# Reshaping a minibinder for a Chloroflexota protein, swap by swap

The target is a molybdopterin dinucleotide-binding domain-containing protein from Chloroflexota.

Target sequence: MSTSAEGLSLVIIAHEDIYTSIARQREGLGAAYQERAATVVLSPAALGQLGLRDGDLIQLTGAAGTVVVKGTSDSAVEEGIGLMPISPYSNFLAGDDAVQGCMLNLRHIRVTARGAEGDVTPLSDLLVGWAHG

Starting minibinder: MSNREFIKELIEESRRTGESFRDVVRRALARIEKYSESNRRLLIALAGYPFDADELEKYVLNQ

Modelled complex:
Amino acid sequence: MSTSAEGLSLVIIAHEDIYTSIARQREGLGAAYQERAATVVLSPAALGQLGLRDGDLIQLTGAAGTVVVKGTSDSAVEEGIGLMPISPYSNFLAGDDAVQGCMLNLRHIRVTARGAEGDVTPLSDLLVGWAHG
Amino acid sequence: MSNREFIKELIEESRRTGESFRDVVRRALARIEKYSESNRRLLIALAGYPFDADELEKYVLNQ
């Protein structure tokens, strides 16, 4: 398992998350929603290989995009797997090949993870943050 | 098309047709190859999460 400067390879599985839905229902797309949505849950071994603790920032780089989210650990999570709530954060990592008709297949999003500094990627960056030319 | 303009058009379509924002996005996703790279990334980011048009407008267009 490589922990080089290139980062740790993971497969992200995005899932519906009731706590993220509750935060949205209560306060909309505000800070509480962003805090819950911008997370990835790894195995303790994976977080340790990255040299990180619960709450530290992780840069995830997928086929088409990069996000910075907060990492946590759960011993029920298998090594090599990261769990994320379905949100613009998880979806931004998916490539065009995840599109199947009118739906997305978010069960096998391949990413590279590494420790990050700064802040969680703002939700606005994911939706409208690119320069328009 | 800029992503801000594209989101605005999706919201306006939802309001004009009475379809939910999610359904408007799903129809667009089914034809994803017709959009610019930036607009495709936006559609993918929005898909699978049931945004409400009013909610998204407040967050994205009205800052």

Every structure and every change in binding described here comes from a model's predictions, and none has been measured.

## Mutant 1: V60I

Q: Does V60I, in the binder's fourth helix, enhance predicted affinity over the starting design?

A: Yes, it is enhanced, and this mutant becomes the running best. Val60 rests against the target's Leu127 and Val128, while the longer Ile60 keeps only Val128. Nearby, binder Asn3 gains a hydrogen bond to the backbone of target Leu127, and binder Gln63 meets target Ser124, so the benefit may be indirect.

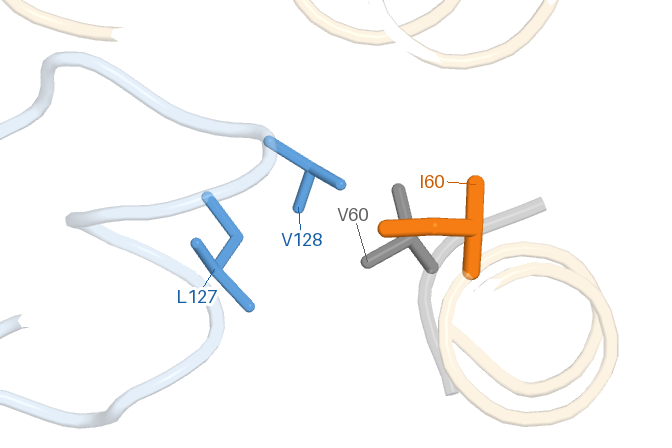
V60I beside target Leu127 and Val128, with the old side chain gray, the new one orange and the target's residues blue. Only one of the repeated predictions is pictured each time, with dashes for its possible hydrogen bonds; the text follows the consensus of the predictions, so the two can differ.

## Mutant 2: A45S

Q: Does A45S, in the third helix, reduce the binder's predicted affinity?

A: Yes, it falls sharply. Ser45 adds a hydroxyl and keeps alanine's backbone hydrogen bond to target Asn91. Farther off, binder Asn3 lets go of target Leu127 and Val128, but the local contacts do not explain so large a loss.

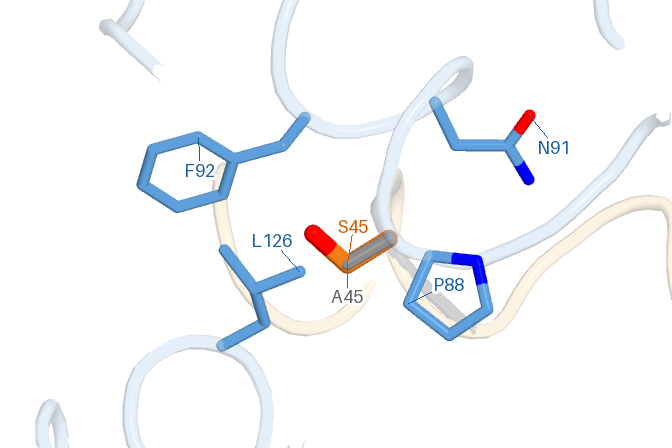
A45S among target Pro88, Asn91, Phe92 and Leu126.

## Mutant 3: Y59H

Q: True or false: Y59H, in the fourth helix, would boost the binder's affinity in the model.

A: False; modelled affinity goes down. Tyr59 lies against the target's Leu29, Leu123, Ser124 and Leu127 and hydrogen-bonds to the Ser124 backbone. His59 reaches only target Gly28 and Leu29. Binder Ile60 takes over some of the packing, but the smaller, more polar ring probably suits this leucine-rich patch less well.

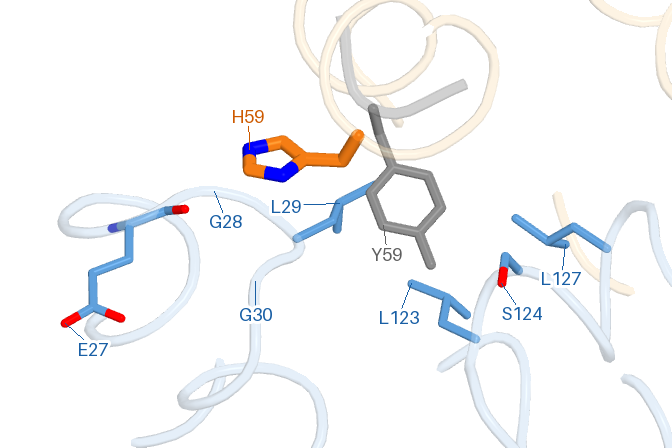
Y59H with target Gly28, Leu29, Leu123, Ser124 and Leu127.

## Mutant 4: Y49T

Q: Briefly: what does Y49T, in the loop between the binder's third and fourth helices, do to binding?

A: It greatly improves predicted binding and joins V60I in the running best. Tyr49 hydrogen-bonds to target Arg24 and leans on it and Ile86, whereas Thr49 sits against target Ser87. Binder Pro50 trades its backbone hydrogen bond to Arg24 for packing, binder Phe51 also meets Arg24, and binder Leu46 reaches target Leu127. Removing the bulky ring may let the loop settle more snugly.

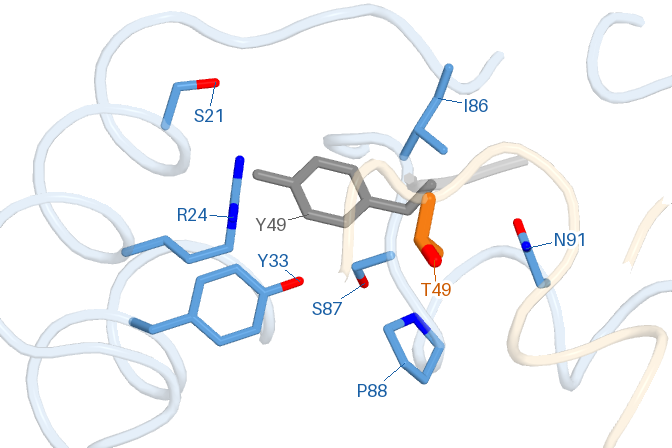
Y49T near target Arg24, Ile86 and Ser87.

## Mutant 5: R26W

Q: Would R26W, in the binder's second helix, count as an affinity-maturing swap?

A: No, it erodes predicted affinity. Arg26 touches target Cys102, and Trp26 extends to Met103 and Leu104 as well. However, binder Leu29 loses target Val99 and Cys102, and binder Ala30 also loses Cys102. The large indole seems to win its contacts at its neighbours' expense.

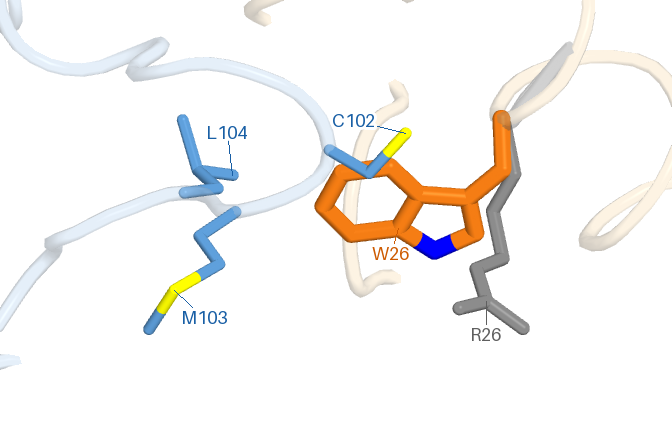
R26W beside target Cys102, Met103 and Leu104.

## Mutant 6: I44T

Q: Does the I44T mutant, altered in the third helix, show enhanced affinity over the running best?

A: No, computed affinity is diminished. Thr44 keeps the backbone hydrogen bond to target Asn91 and the contact with Leu104, but gives up isoleucine's packing against Asn91 and Val99. A shorter, polar side chain likely leaves this largely hydrophobic spot underfilled.

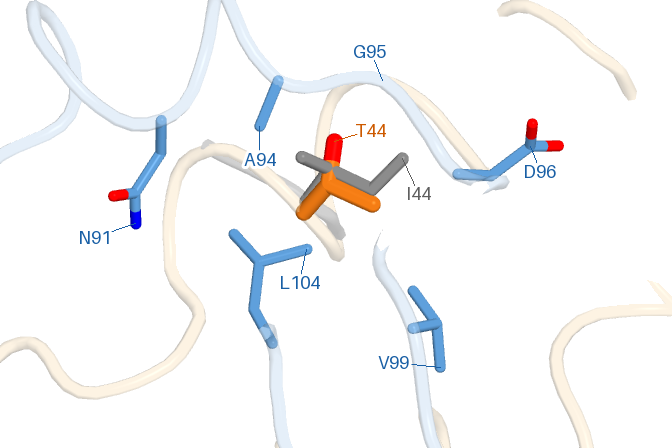
I44T with target Asn91, Val99 and Leu104.

## Mutant 7: L42E and Y59I

Q: Do L42E in the third helix and Y59I in the fourth together reduce the binder's affinity?

A: Yes, predicted affinity drops steeply. Glu42 still touches target Leu127, placing a charge where leucine offers a hydrophobic match. Ile59 keeps target Leu29, Leu123 and Ser124, but loses Leu127 and tyrosine's hydrogen bond to the Ser124 backbone. Either swap could hurt, and their shares cannot be separated.

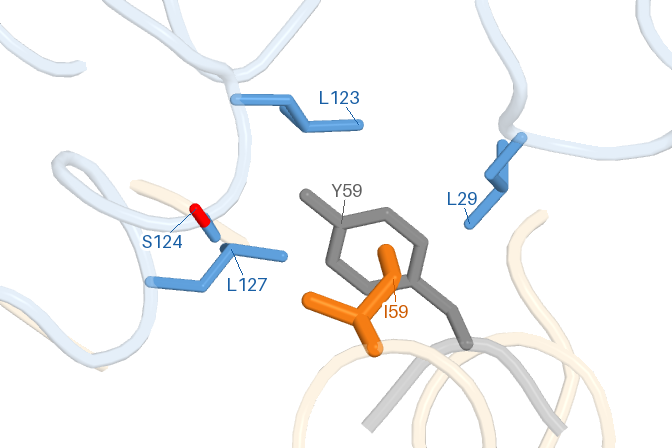
Y59I among target Leu29, Leu123, Ser124 and Leu127.

## Mutant 8: F51E

Q: True or false: the loop swap F51E would boost the binder's affinity.

A: False; predicted affinity goes down. Phe51 nestles among the target's Arg24, Leu29, Tyr33 and Pro88, while Glu51 finds no lasting partner, even with that arginine nearby. Binder Ala45 also loses its backbone hydrogen bond to target Asn91. This pocket appears to prefer a large hydrophobic ring to a carboxylate.

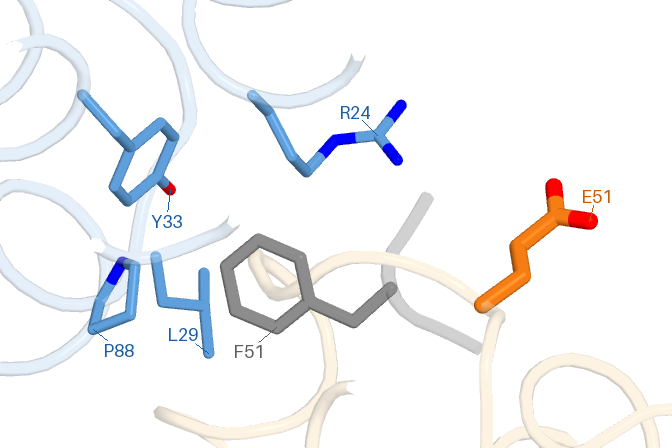
F51E with target Arg24, Leu29, Tyr33 and Pro88.

## Mutant 9: L29V and E55W

Q: In short, how do L29V in the binder's second helix and E55W in its fourth affect binding?

A: They impair it in the model. Binder Leu29 covers target Val99, Cys102 and Met103, but the shorter Val29 reaches only Cys102. Trp55 replaces the salt bridge to target Arg24 with a hydrogen bond to its backbone and spreads onto target Gly30, Tyr33 and Leu123, while binder Tyr59 loses its hold on target Ser124. Thinner packing, crowding by tryptophan or both may be responsible.

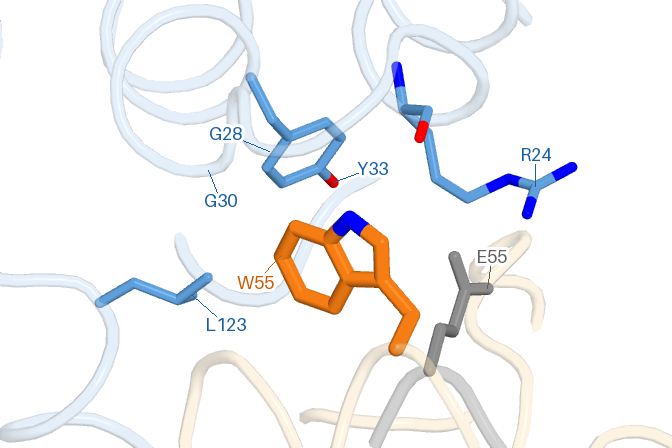
E55W near target Arg24, Gly30, Tyr33 and Leu123.

## Mutant 10: A45I and P50G

Q: Would A45I in the binder's third helix, paired with P50G in the following loop, be considered affinity-maturing?

A: Yes, the pair matures predicted affinity, and both swaps enter the running best. Ile45 keeps alanine's contacts with target Pro88 and Asn91 and adds Phe92. Gly50 exchanges proline's packing against target Arg24 for a backbone hydrogen bond. Fuller packing or a more flexible loop may outweigh losses such as the salt bridge from binder Arg40 to target Asp96, but neither swap is tested alone.

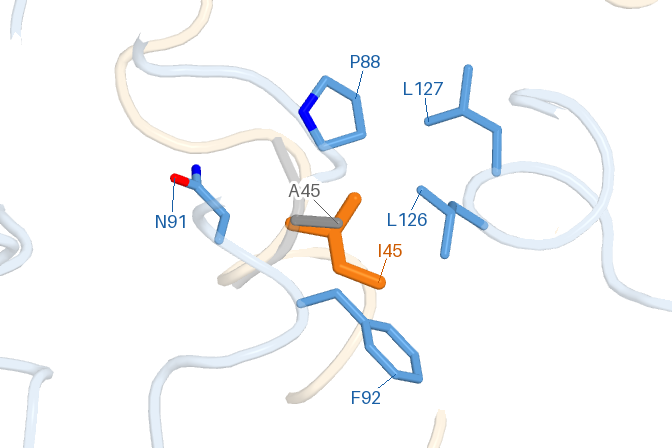
A45I beside target Pro88, Asn91 and Phe92.

## Mutant 11: I7H

Q: Does I7H, in the binder's first helix, enhance affinity over the running best?

A: No, predicted affinity is comparable, so Ile7 stays. Isoleucine only grazes target Leu127, while His7 hydrogen-bonds to its backbone; meanwhile, binder Thr49 slips off target Pro88. A new hydrogen bond can bring little, perhaps because both partners must give up water to form it.

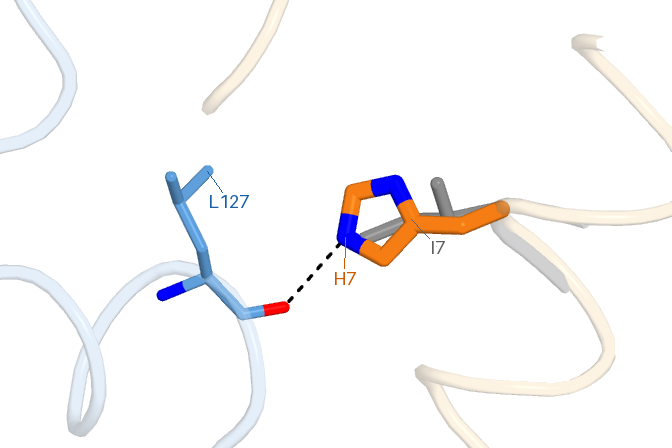
I7H next to target Leu127.

## Mutant 12: F51P

Q: Does F51P, in the loop, lower the binder's affinity for the target?

A: Yes, modelled affinity decreases. Phe51 now contacts target Arg24, Leu29, Tyr33, Pro88 and Leu127, and Pro51 retains only Arg24 and Leu29. Since proline is uncharged, this result and F51E together suggest that the reach of the ring matters.

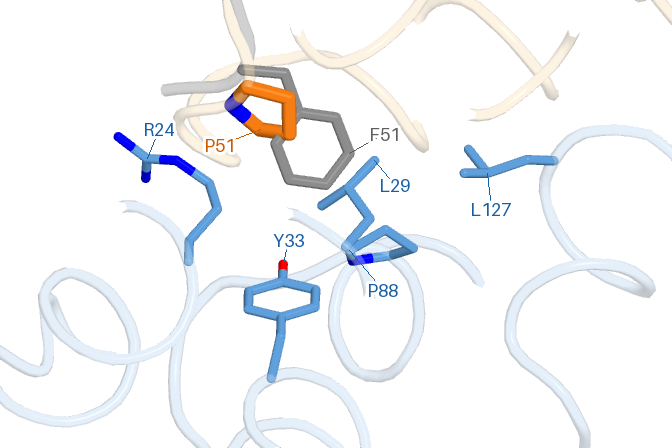
F51P among target Arg24, Leu29, Tyr33, Pro88 and Leu127.

## Mutant 13: A47V

Q: True or false: A47V, just past the third helix, would raise the binder's affinity.

A: False; computed affinity stays level, and the swap is not kept. Both residues touch target Leu104 and hydrogen-bond through their backbone to target Asn91. Valine's extra bulk finds no new partner, and binder Leu29 loses touch with Leu104.

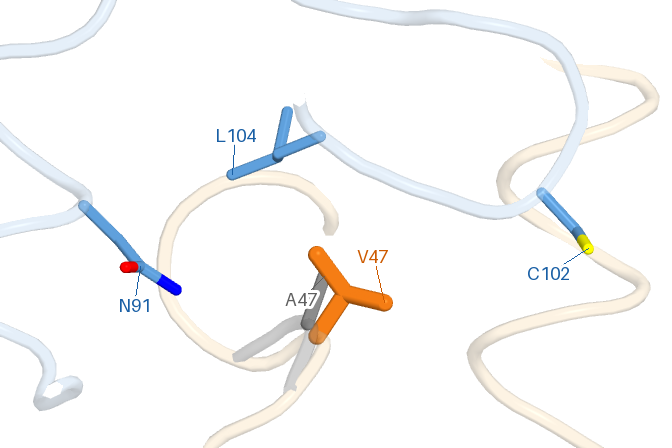
A47V with target Asn91, Cys102 and Leu104.

## Mutant 14: I45R

Q: Briefly: what does I45R, in the binder's third helix, mean for binding?

A: Essentially no effect is predicted, and Ile45 stays. Arg45 preserves the contacts with target Pro88, Asn91 and Phe92, and adds packing and a hydrogen bond to the backbone at target Leu126. Its long aliphatic stem may stand in for isoleucine, with the gains perhaps offset as binder Asn3 loses its hydrogen bond to target Leu127.

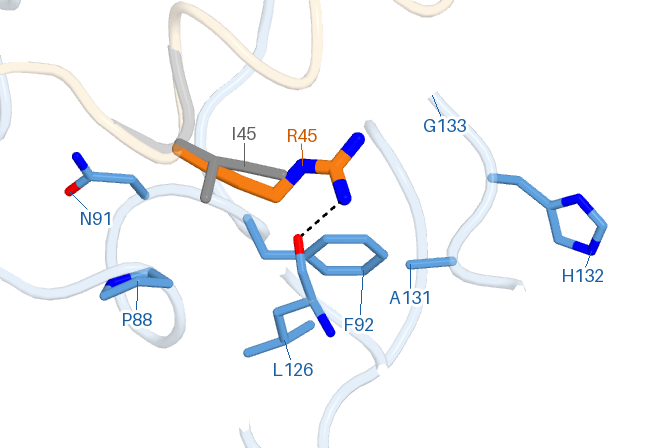
I45R near target Pro88, Asn91, Phe92 and Leu126.

## Mutant 15: N3I

Q: Would N3I, in the binder's first helix, be an affinity-maturing swap?

A: No, it is expected to erode affinity. Ile3 still touches target Val128 but cannot make asparagine's hydrogen bond to the backbone of target Leu127. That loss is a plausible cause, and the restored salt bridge from binder Arg40 to target Asp96 does not make up the difference.

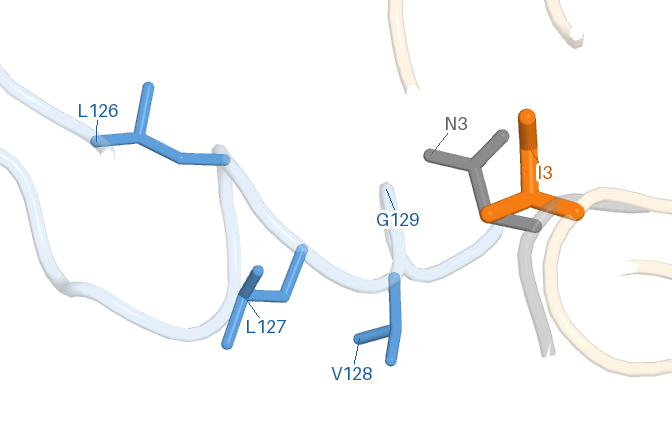
N3I beside target Leu127 and Val128.

## Mutant 16: E55K

Q: Does the E55K mutant, with a charge reversed in the fourth helix, show enhanced affinity over the running best?

A: No, the prediction is comparable, and Glu55 stays. Lys55 gives up the salt bridge to target Arg24 and lies against target Gln25 and Gly28, while binder Asn3, Arg41 and Ile45 pick up target Trp130. Either the bridge contributes little or the new contacts compensate.

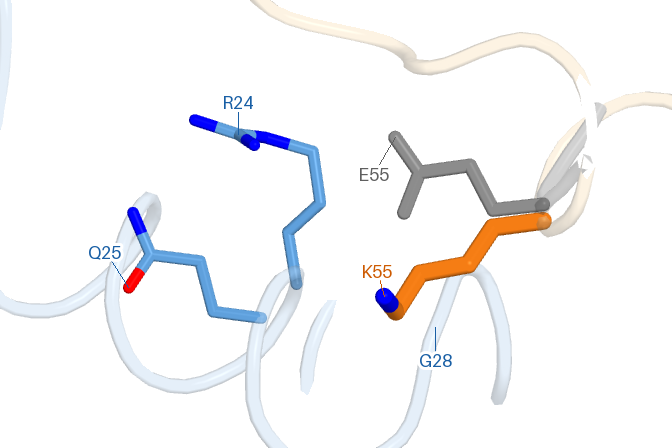
E55K with target Arg24, Gln25 and Gly28.

## Mutant 17: I45T and A47V

Q: Do I45T in the third helix and A47V just beyond it reduce the binder's affinity?

A: No, predicted affinity seems steady, and neither swap is carried forward. Thr45 keeps target Pro88 but loses Phe92, Val47 still touches target Leu104, and both retain their backbone hydrogen bonds to target Asn91. The Phe92 packing therefore looks dispensable, a caution against crediting A45I for the gain in mutant 10.

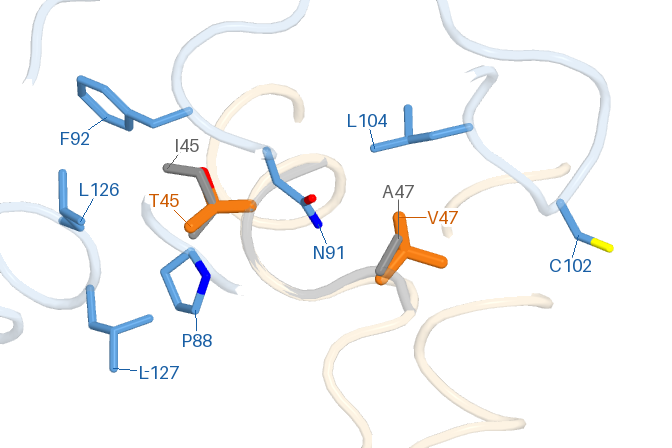
I45T and A47V among target Pro88, Asn91, Phe92 and Leu104.

## The overall best and what the target wants

The overall best is mutant 10, which carries A45I, Y49T, P50G and V60I. Its interface is modelled with confidence, and it is predicted to bind far better than the starting design.

Final sequence: MSNREFIKELIEESRRTGESFRDVVRRALARIEKYSESNRRLLIILAGTGFDADELEKYILNQ

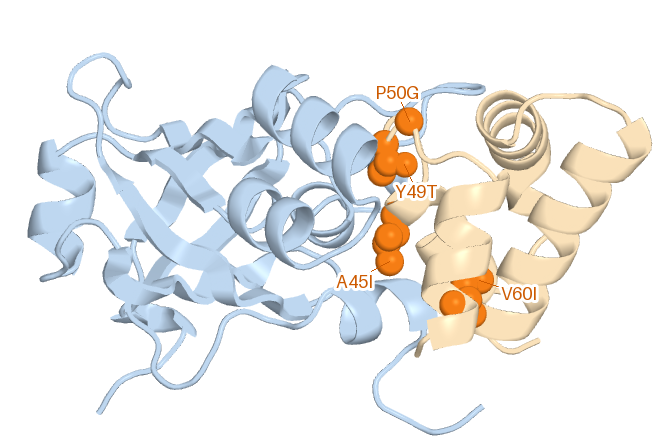
The whole final complex, with the target pale blue, the binder pale orange and the side chains that differ from the start as orange spheres.

The predictions favor large aromatic side chains at binder positions 51 and 59: phenylalanine among target Arg24, Leu29, Tyr33 and Pro88, and tyrosine across target Leu123, Ser124 and Leu127. They also favor hydrophobic Ile44 against target Val99 and Leu104, isoleucine over valine at binder position 60, and a hydrogen-bonding Asn3 beside the backbone of target Leu127.

In the binder's loop, they prefer compact threonine to tyrosine at position 49, and Gly50 in combination with Ile45. The backbone at binder positions 44, 45 and 47 holds target Asn91, while binder Arg41, never varied, forms a salt bridge with target Asp96. Binder positions 7, 45, 47 and 55 tolerate some change.

The predictions argue against shrinking the side chains at binder positions 44, 51 and 59, and against serine at 45, tryptophan at 26, and the pairs L42E with Y59I and L29V with E55W. Added contacts alone are no guarantee on this target, so a swap is best judged together with what its neighbours gain or lose.